Engineer: How does a binder grip a surface that mixes greasy side chains with charged ones that are costly to pull out of water? The target is a type II toxin-antitoxin system RelE family toxin from Ferroplasma acidiphilum.

Target sequence: MTFEIVLTNEAENFIKKCDKDIRNRILKSIRRLEDDPEIEKPLTSILTGLWSLRIVDYRAIYQIKNNKLTVVVIKIGHRKNVY

Starting nanobody (VHH): EVQLLESGGGLVQAGDSLRLSCAASGRTSLIYQVGWFRQAPGKEREFVAAIIPILDTTYYADSVKGRFTISRDNAKNTVYLQMNSLKPEDTAIYYCAASREESDEPSPSESAYSYWGQGTQVTVSS

Here is the predicted structure of the unmutated complex.
Amino acid sequence: MTFEIVLTNEAENFIKKCDKDIRNRILKSIRRLEDDPEIEKPLTSILTGLWSLRIVDYRAIYQIKNNKLTVVVIKIGHRKNVY
Amino acid sequence: EVQLLESGGGLVQAGDSLRLSCAASGRTSLIYQVGWFRQAPGKEREFVAAIIPILDTTYYADSVKGRFTISRDNAKNTVYLQMNSLKPEDTAIYYCAASREESDEPSPSESAYSYWGQGTQVTVSS
Repeated sequence: MTFEIVLTNEAENFIKKCDKDIRNRILKSIRRLEDDPEIEKPLTSILTGLWSLRIVDYRAIYQIKNNKLTVVVIKIGHRKNVY
Repeated sequence: EVQLLESGGGLVQAGDSLRLSCAASGRTSLIYQVGWFRQAPGKEREFVAAIIPILDTTYYADSVKGRFTISRDNAKNTVYLQMNSLKPEDTAIYYCAASREESDEPSPSESAYSYWGQGTQVTVSS
């Protein structure tokens, strides 16, 4: 089952501002969600329905829309600031 | 797998405008750049314009600069080619092409693009 990845404007803007090397790492990691959107564990507390993809020092917060076969990457940020 | 579908072609008069659309489906996420190419009868396919949407950068062939504009819709599903001041020399089959390969600048080379549409005919009569 292959999922379409959708980036919010916030997530795209973060990637646009990254250095090329970091941008490449983020994009490569996000593409893994196409085939395995549950590669990480879901966030558990009050953030029900949200997932966090680990990308070195960065995190991508995303939702899985199984009925649309879509992963929505909501925001990306440094692991210290993104939650 | 990415599928591209062009639309918006047709028959117009010299000086008219026409907007082509390239709609992507399938694994469309993280398509890095989209380009337009065209092929007139008996000629090799040539570059027209390209965009890297995430960087908001564009590149145009000299023959279309100032007349054609490439852009992306707000929903991020469709890339447009706005063609103004059309000339008979613009008559061709127009192809949309896409690449997932990262780069700093839009590429005018066919070899940079892995996914291709079937093409849409544009005919400009004098």

Analyst: It has to cover the nonpolar parts while leaving the charges paired or wet. All structures and binding effects here are computed predictions, not experimental findings. Numbering runs sequentially along each chain, without an antibody scheme. Each step alters the running best, initially the starting nanobody, which has no reliable placement on the target.

Engineer: Is p.Ser29Thr + p.Arg100Lys, in the binder's CDR1 and CDR3 loops, likely to hurt the interaction?

Analyst: Yes, it is predicted to hurt. Both swaps are conservative, keeping a hydroxyl and a positive charge. Neither design docks convincingly, so contacts offer no explanation.

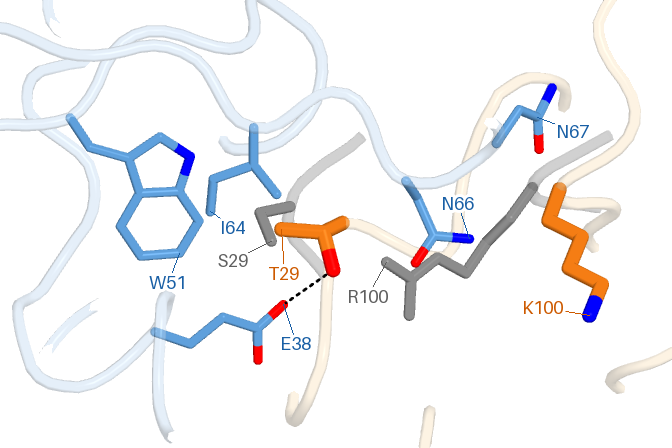
p.Ser29Thr + p.Arg100Lys, old binder overlaid on the new pose, with old side chains gray, new ones orange, and target residues including Glu38 and Trp51 blue. Throughout, dashed lines are the polar contacts of just the one model drawn; only those that persist from model to model count as bonds in the text.

Engineer: With p.Leu30Glu in CDR1, would the complex be more or less stable?

Analyst: Less stable, by prediction. An acid replaces a hydrophobic side chain, and the binder's placement remains uncertain.

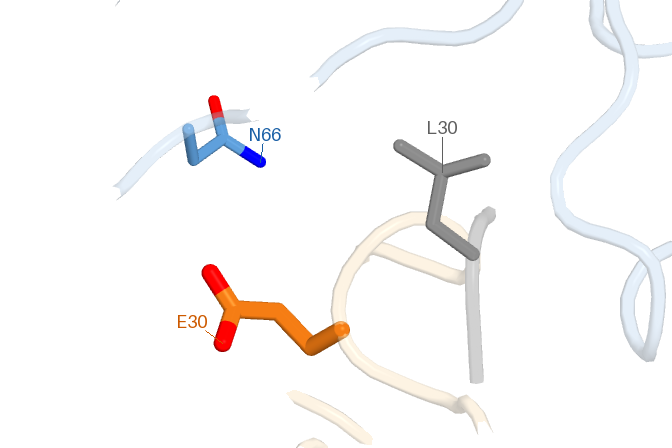
p.Leu30Glu with target Asn66, old binder overlaid on the new pose.

Engineer: Tell me if p.Leu30Lys + p.Leu55Phe compromises binding.

Analyst: Yes, predicted binding is compromised. A positive charge in CDR1 and an aromatic ring in CDR2 still yield no trustworthy interface. The starting design remains the running best.

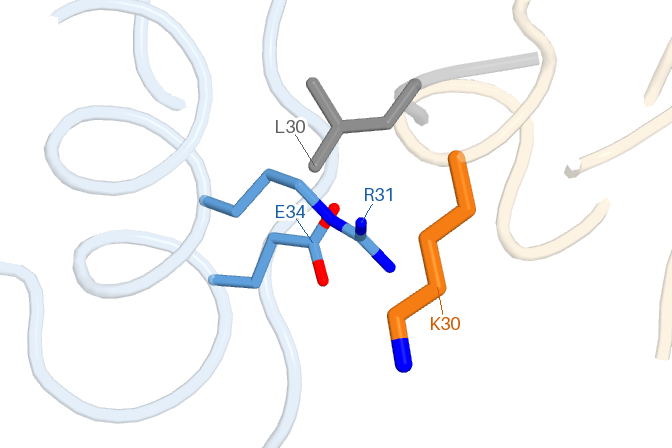
p.Leu30Lys with target Arg31 and Glu34, old binder overlaid on the new pose.

Engineer: How's binding affected by p.Arg100Tyr + p.Glu102Asp in CDR3?

Analyst: Positively, in the model, and a defined pose appears. Binder Tyr100 rests against target Arg31. Binder Asp102 touches target Lys20, forms a salt bridge with Arg23 and makes a backbone hydrogen bond to Asn24. Less positive charge and a shorter acid may suit this basic helix, though neither swap is isolated. Both carry forward.

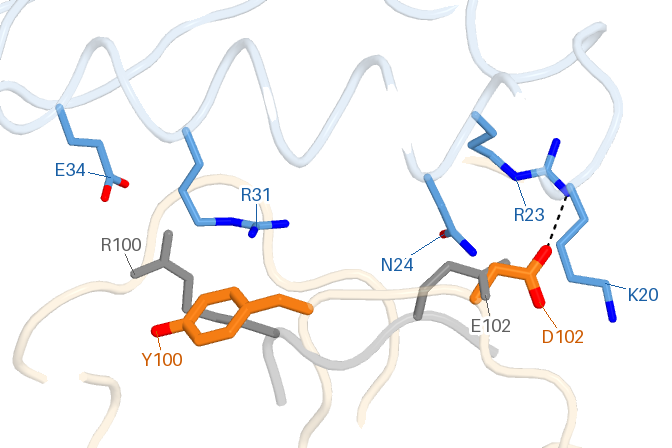
p.Arg100Tyr + p.Glu102Asp with target Lys20, Arg23, Asn24 and Arg31.

Engineer: Is p.Ser29Phe + p.Tyr100Arg likely to hurt the interaction?

Analyst: No, it is predicted to help greatly. Binder Ser29 touches target Ile5 and hydrogen-bonds to its backbone, whereas Phe29 has no lasting contact. The pose shifts, and binder Thr28 takes over both roles, adding a backbone hydrogen bond to target Glu34. Binder Leu30 leaves target Ile5, Ile30 and Arg31. The restored Arg100 replaces tyrosine's packing with a backbone hydrogen bond to target Arg31.

The gain may come from reseating CDR1, since the new ring grips nothing itself. The running best now carries Phe29 and Asp102, with arginine back at 100.

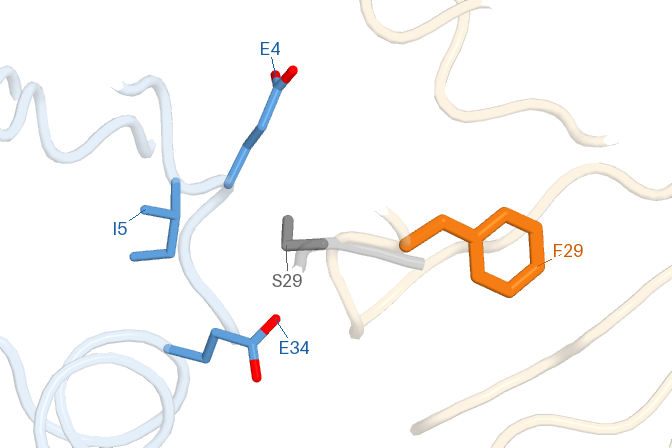
p.Ser29Phe with target Glu4, Ile5 and Glu34.

Engineer: Would p.Leu55Tyr + p.Ser103Asp make the complex more or less stable?

Analyst: Much less stable, the model predicts. Binder Leu55 lies against target Arg23, while Ser103 in CDR3 only grazes target Lys20 and Asn24. With a bulkier ring and another acid, the binder has no dependable placement. Either swap could be responsible.

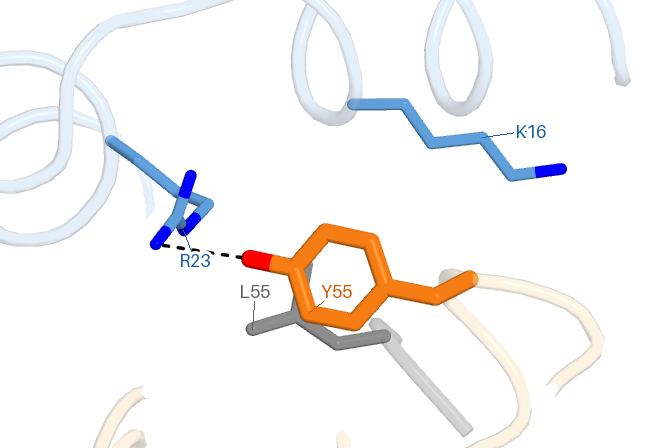
p.Leu55Tyr with target Lys16 and Arg23.

Engineer: Tell me if p.Ile31Met in CDR1 compromises binding.

Analyst: Yes, predicted binding suffers badly. Binder Ile31 nestles among target Ile5, Leu27, Ile30 and Arg31, with a backbone hydrogen bond to the last. Methionine reaches only target Leu27 and Lys28. Despite some new packing elsewhere, binder Tyr32 loses its contacts, and binder Arg27 approaches the like charge of target Arg31. This hydrophobic patch seems to prefer a compact, branched side chain to a flexible one.

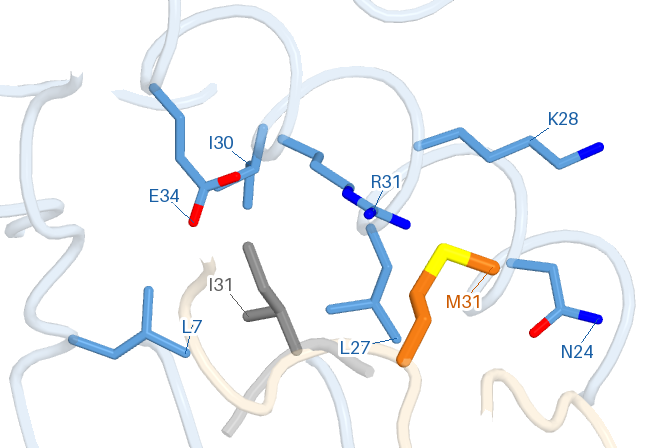
p.Ile31Met with target Leu27, Lys28, Ile30 and Arg31.

Engineer: How's binding affected by p.Tyr32Gln + p.Ile54Pro?

Analyst: Very negatively, by prediction. Binder Tyr32 in CDR1 lies against target Arg31 and Glu34, hydrogen-bonding to the latter, and Ile54 in CDR2 covers target Glu12 and Ile15. The variant no longer docks reliably. Losing the ring or constraining the loop with proline could each contribute.

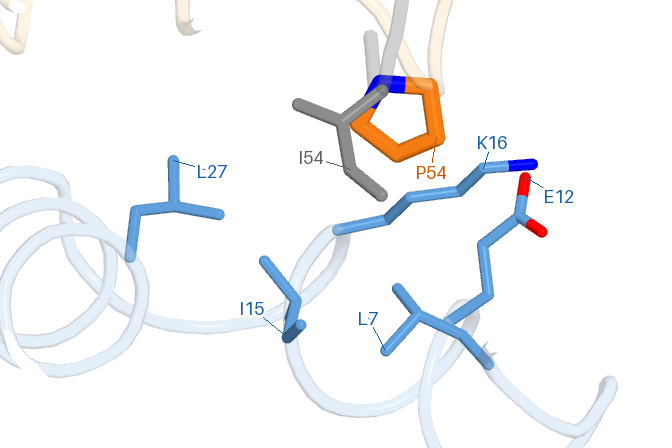
p.Ile54Pro overlaid on the earlier pose, with target Glu12 and Ile15.

Engineer: Is p.Tyr32Phe alone likely to hurt the interaction?

Analyst: Yes, it is expected to hurt severely. Phenylalanine keeps the ring and lacks only the hydroxyl, yet no credible pose remains. That points to the hydrogen bond with target Glu34 as an important anchor.

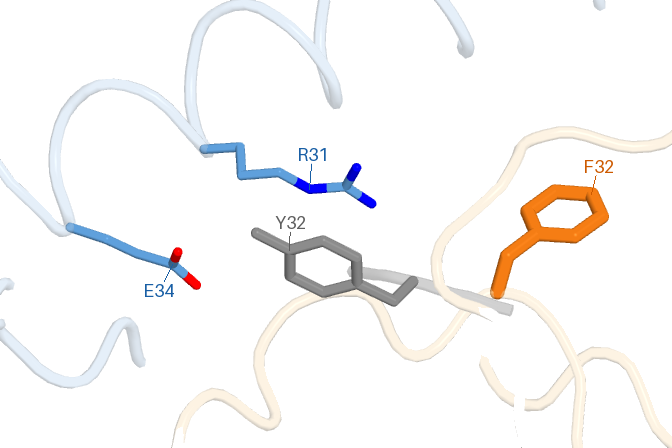
p.Tyr32Phe with target Arg31 and Glu34.

Engineer: With p.Tyr32Pro, would the complex be more or less stable?

Analyst: Far less stable, as modelled. Proline only brushes target Arg31 and offers Glu34 no hydrogen bond. The pose shifts: binder Phe29 reaches target Leu7, but binder Thr28 loses hydrogen bonds to target Ile5 and Glu34, and binder Asp56 nears the like-charged target Glu12. Tyrosine apparently helps hold its whole loop in register.

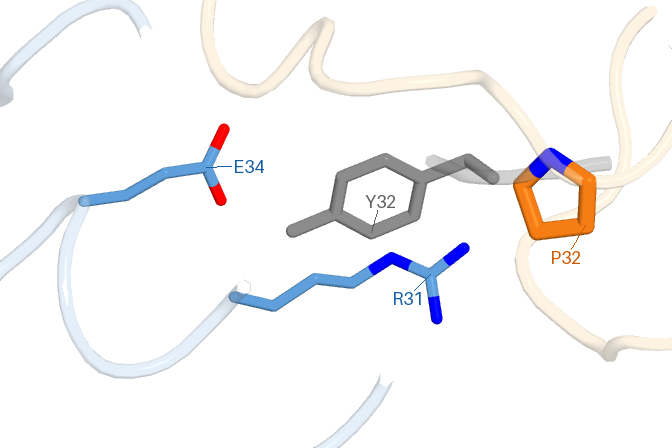
p.Tyr32Pro with target Arg31 and Glu34.

Engineer: Tell me if p.Ile54Leu + p.Ser107Pro compromises binding.

Analyst: No, predicted binding stays about the same. Binder Leu54 keeps target Ile15 and trades Glu12 for Lys16 and Leu27. Other packing gains and losses may cancel, as when binder Leu55 moves from target Arg23 to Lys16. Position 107 in CDR3 has no persistent contact either way. Neither swap is kept.

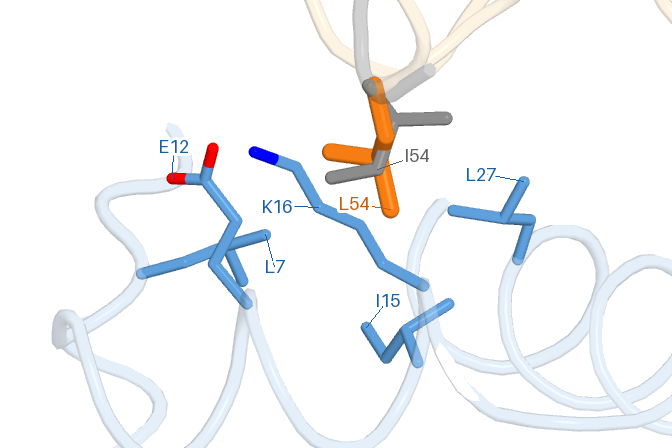
p.Ile54Leu with target Glu12, Ile15, Lys16 and Leu27.

Engineer: How's binding affected by p.Asp102His + p.Asp104Tyr?

Analyst: Very negatively, in the prediction. In the running best, binder Asp102 touches target Asn24 and pairs with Arg31, while binder Asp104 touches target Lys20 and pairs with Arg23. Replacing both CDR3 acids leaves the placement unresolved, plausibly because those arginines lose their salt bridges.

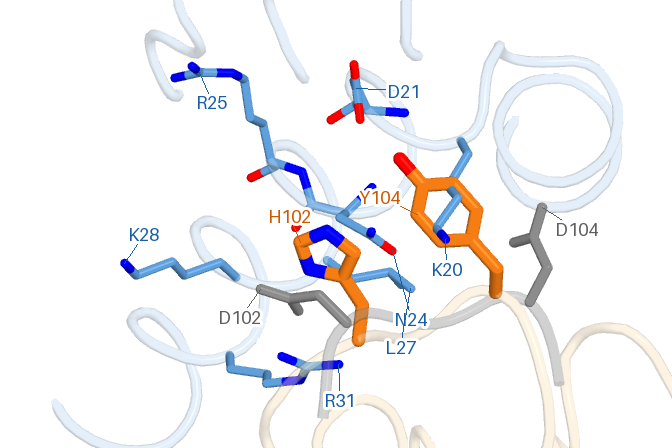
p.Asp102His + p.Asp104Tyr overlaid on the earlier pose, with target Lys20, Asn24 and Arg31.

Engineer: Is p.Tyr32Phe + p.Ser103Tyr likely to hurt the interaction?

Analyst: Yes, the predicted harm is large. The hydroxyl facing target Glu34 goes, a large ring replaces the serine near target Lys20 and Asn24, and docking becomes uncertain. Phe32 does that alone, so this says little about Tyr103.

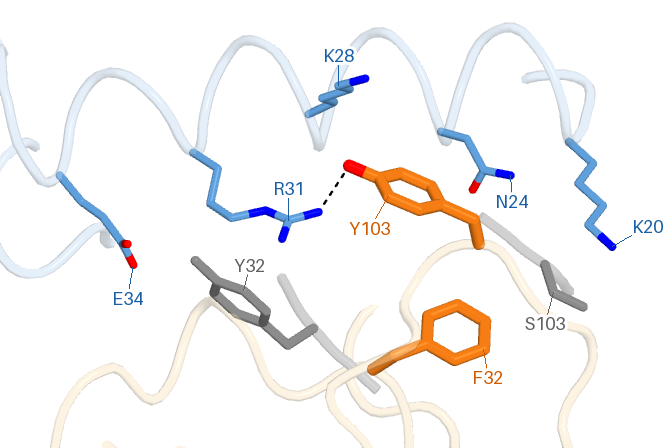
p.Tyr32Phe + p.Ser103Tyr with target Lys20, Asn24, Arg31 and Glu34.

Engineer: Would p.Ser103Ile make the complex more or less stable?

Analyst: More stable, by prediction. Where serine hardly reaches the target, isoleucine settles against target Arg23 and Leu27 and makes a backbone hydrogen bond to Asn24. Binder Asp104 also gains a hydrogen bond to that asparagine, while binder Asp102 loses its salt bridge with target Arg31. Covering the leucine and the arginine's carbon stem probably helps outweigh that loss. Ile103 joins the running best.

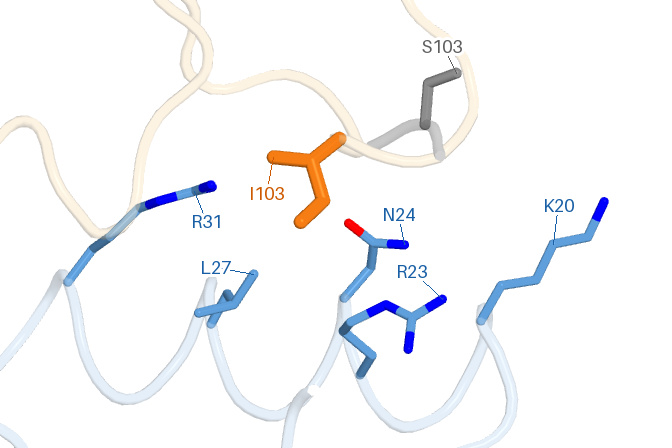
p.Ser103Ile with target Arg23, Asn24 and Leu27.

Engineer: Tell me if p.Ile54Trp + p.Asp102His compromises binding.

Analyst: Yes, modelled binding is heavily compromised, with no clear pose. Tryptophan may be too large for isoleucine's place against target Glu12 and Ile15, or histidine may fit poorly where aspartate meets target Asn24. This step cannot separate them.

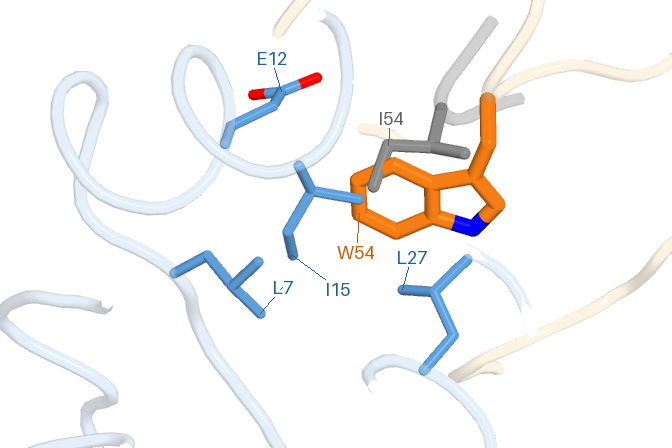
p.Ile54Trp with target Leu7, Glu12, Ile15 and Leu27.

Engineer: How's binding affected by p.Tyr32Arg + p.Ile103Leu?

Analyst: Very negatively, as computed. Binder residue 32 leaves target Arg31 and Glu34 for Leu27, and binder Leu103 keeps none of isoleucine's steady contacts. In the shifted pose, binder Phe29 meets target Ile5 and Leu7, but binder Thr28 lets go of Ile5. Repulsion from target Arg31 may contribute, so leucine cannot be judged separately.

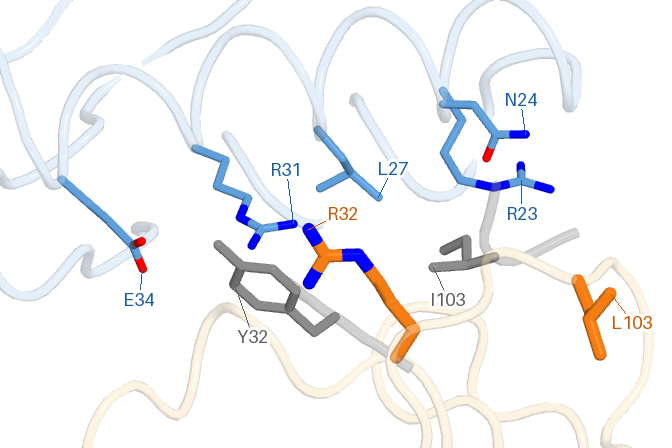
p.Tyr32Arg + p.Ile103Leu with target Arg23, Leu27, Arg31 and Glu34.

Engineer: Is p.Ile54Leu + p.Ile103Ser likely to hurt the interaction?

Analyst: Yes, a large loss is predicted, with no reliable placement. Serine gives up the bulk that covers target Arg23 and Leu27, and leucine changes the shape facing target Glu12 and Ile15. Yet Leu54 and Ser103 are tolerated together in the earlier Pro107 variant, so the contacts don't explain a loss this big.

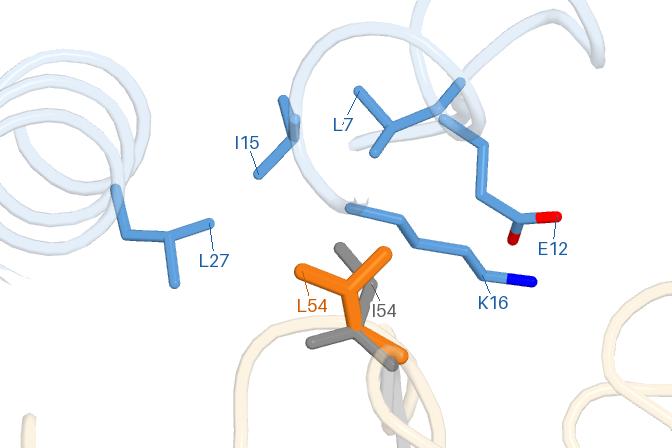
p.Ile54Leu with target Leu7, Glu12, Ile15 and Lys16.

Engineer: With p.Leu30Gln + p.Ile103Asp, would the complex be more or less stable?

Analyst: Less stable, the model says. Binder Gln30 keeps leucine's contact with target Leu7 and adds a hydrogen bond to Glu12. Binder Asp103 forms a salt bridge with target Lys20, and binder Asp102 regains its own with target Arg31. But isoleucine's packing disappears, as does binder Asp104's hydrogen bond to target Asn24. The new polar pairs compete with water and may not repay those losses.

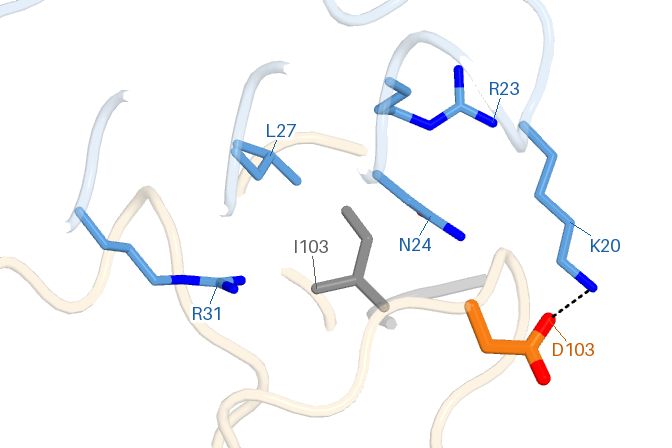
p.Ile103Asp with target Lys20, Arg23, Asn24 and Leu27.

Engineer: Tell me if p.Tyr32Arg + p.Asp104Asn compromises binding.

Analyst: Yes, predicted binding falls sharply, and no convincing pose remains. The tyrosine facing target Arg31 and Glu34 is gone, and neutral asparagine cannot keep the salt bridge to target Arg23. Other replacements of Tyr32 are damaging alone, so the cost of Asn104 is unclear.

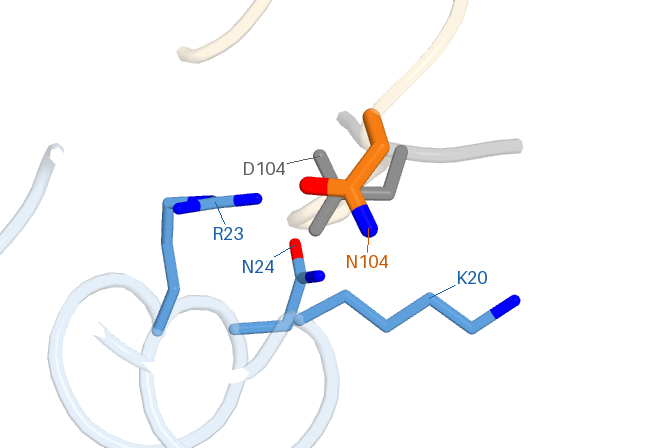
p.Asp104Asn overlaid on the earlier pose, with target Lys20, Arg23 and Asn24.

Engineer: Which design is best overall?

Analyst: The one carrying p.Ser29Phe + p.Glu102Asp + p.Ser103Ile. Its interface is confidently modelled, and its predicted binding is far better than the starting nanobody's.

Final sequence: EVQLLESGGGLVQAGDSLRLSCAASGRTFLIYQVGWFRQAPGKEREFVAAIIPILDTTYYADSVKGRFTISRDNAKNTVYLQMNSLKPEDTAIYYCAASREDIDEPSPSESAYSYWGQGTQVTVSS

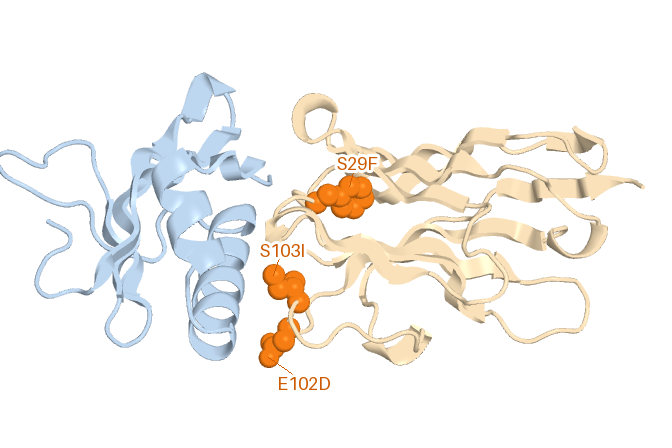
The final complex, target pale blue and binder pale orange, with side chains that differ from the start as orange spheres.

Engineer: What does this target want from a binder?

Analyst: In CDR1, the predictions favor a branched hydrophobe, Ile31, against target Ile5, Leu27 and Arg31, and Tyr32 with its hydroxyl available to target Glu34. Around them, binder Thr28 hydrogen-bonds to target Glu34 and the Ile5 backbone, binder Arg27 pairs with target Glu34 and Asp35, and binder Leu30 covers target Leu7. Binder Phe29 seems to help indirectly.

In CDR2, they favor medium aliphatic side chains: Ile54 against target Glu12 and Ile15, and Leu55 against target Arg23. In CDR3, they favor a hydrophobe between two acids, with Ile103 covering target Arg23 and Leu27, Asp102 beside target Asn24, and Asp104 pairing with target Arg23.

They argue most clearly against replacing binder Tyr32 or putting methionine at 31. On the weaker evidence of paired swaps, they also disfavor proline or tryptophan at 54, tyrosine at 55, aspartate at 103 and removing the acids at 102 and 104. Extra charge pairs appear to be a poor trade when they cost hydrophobic packing.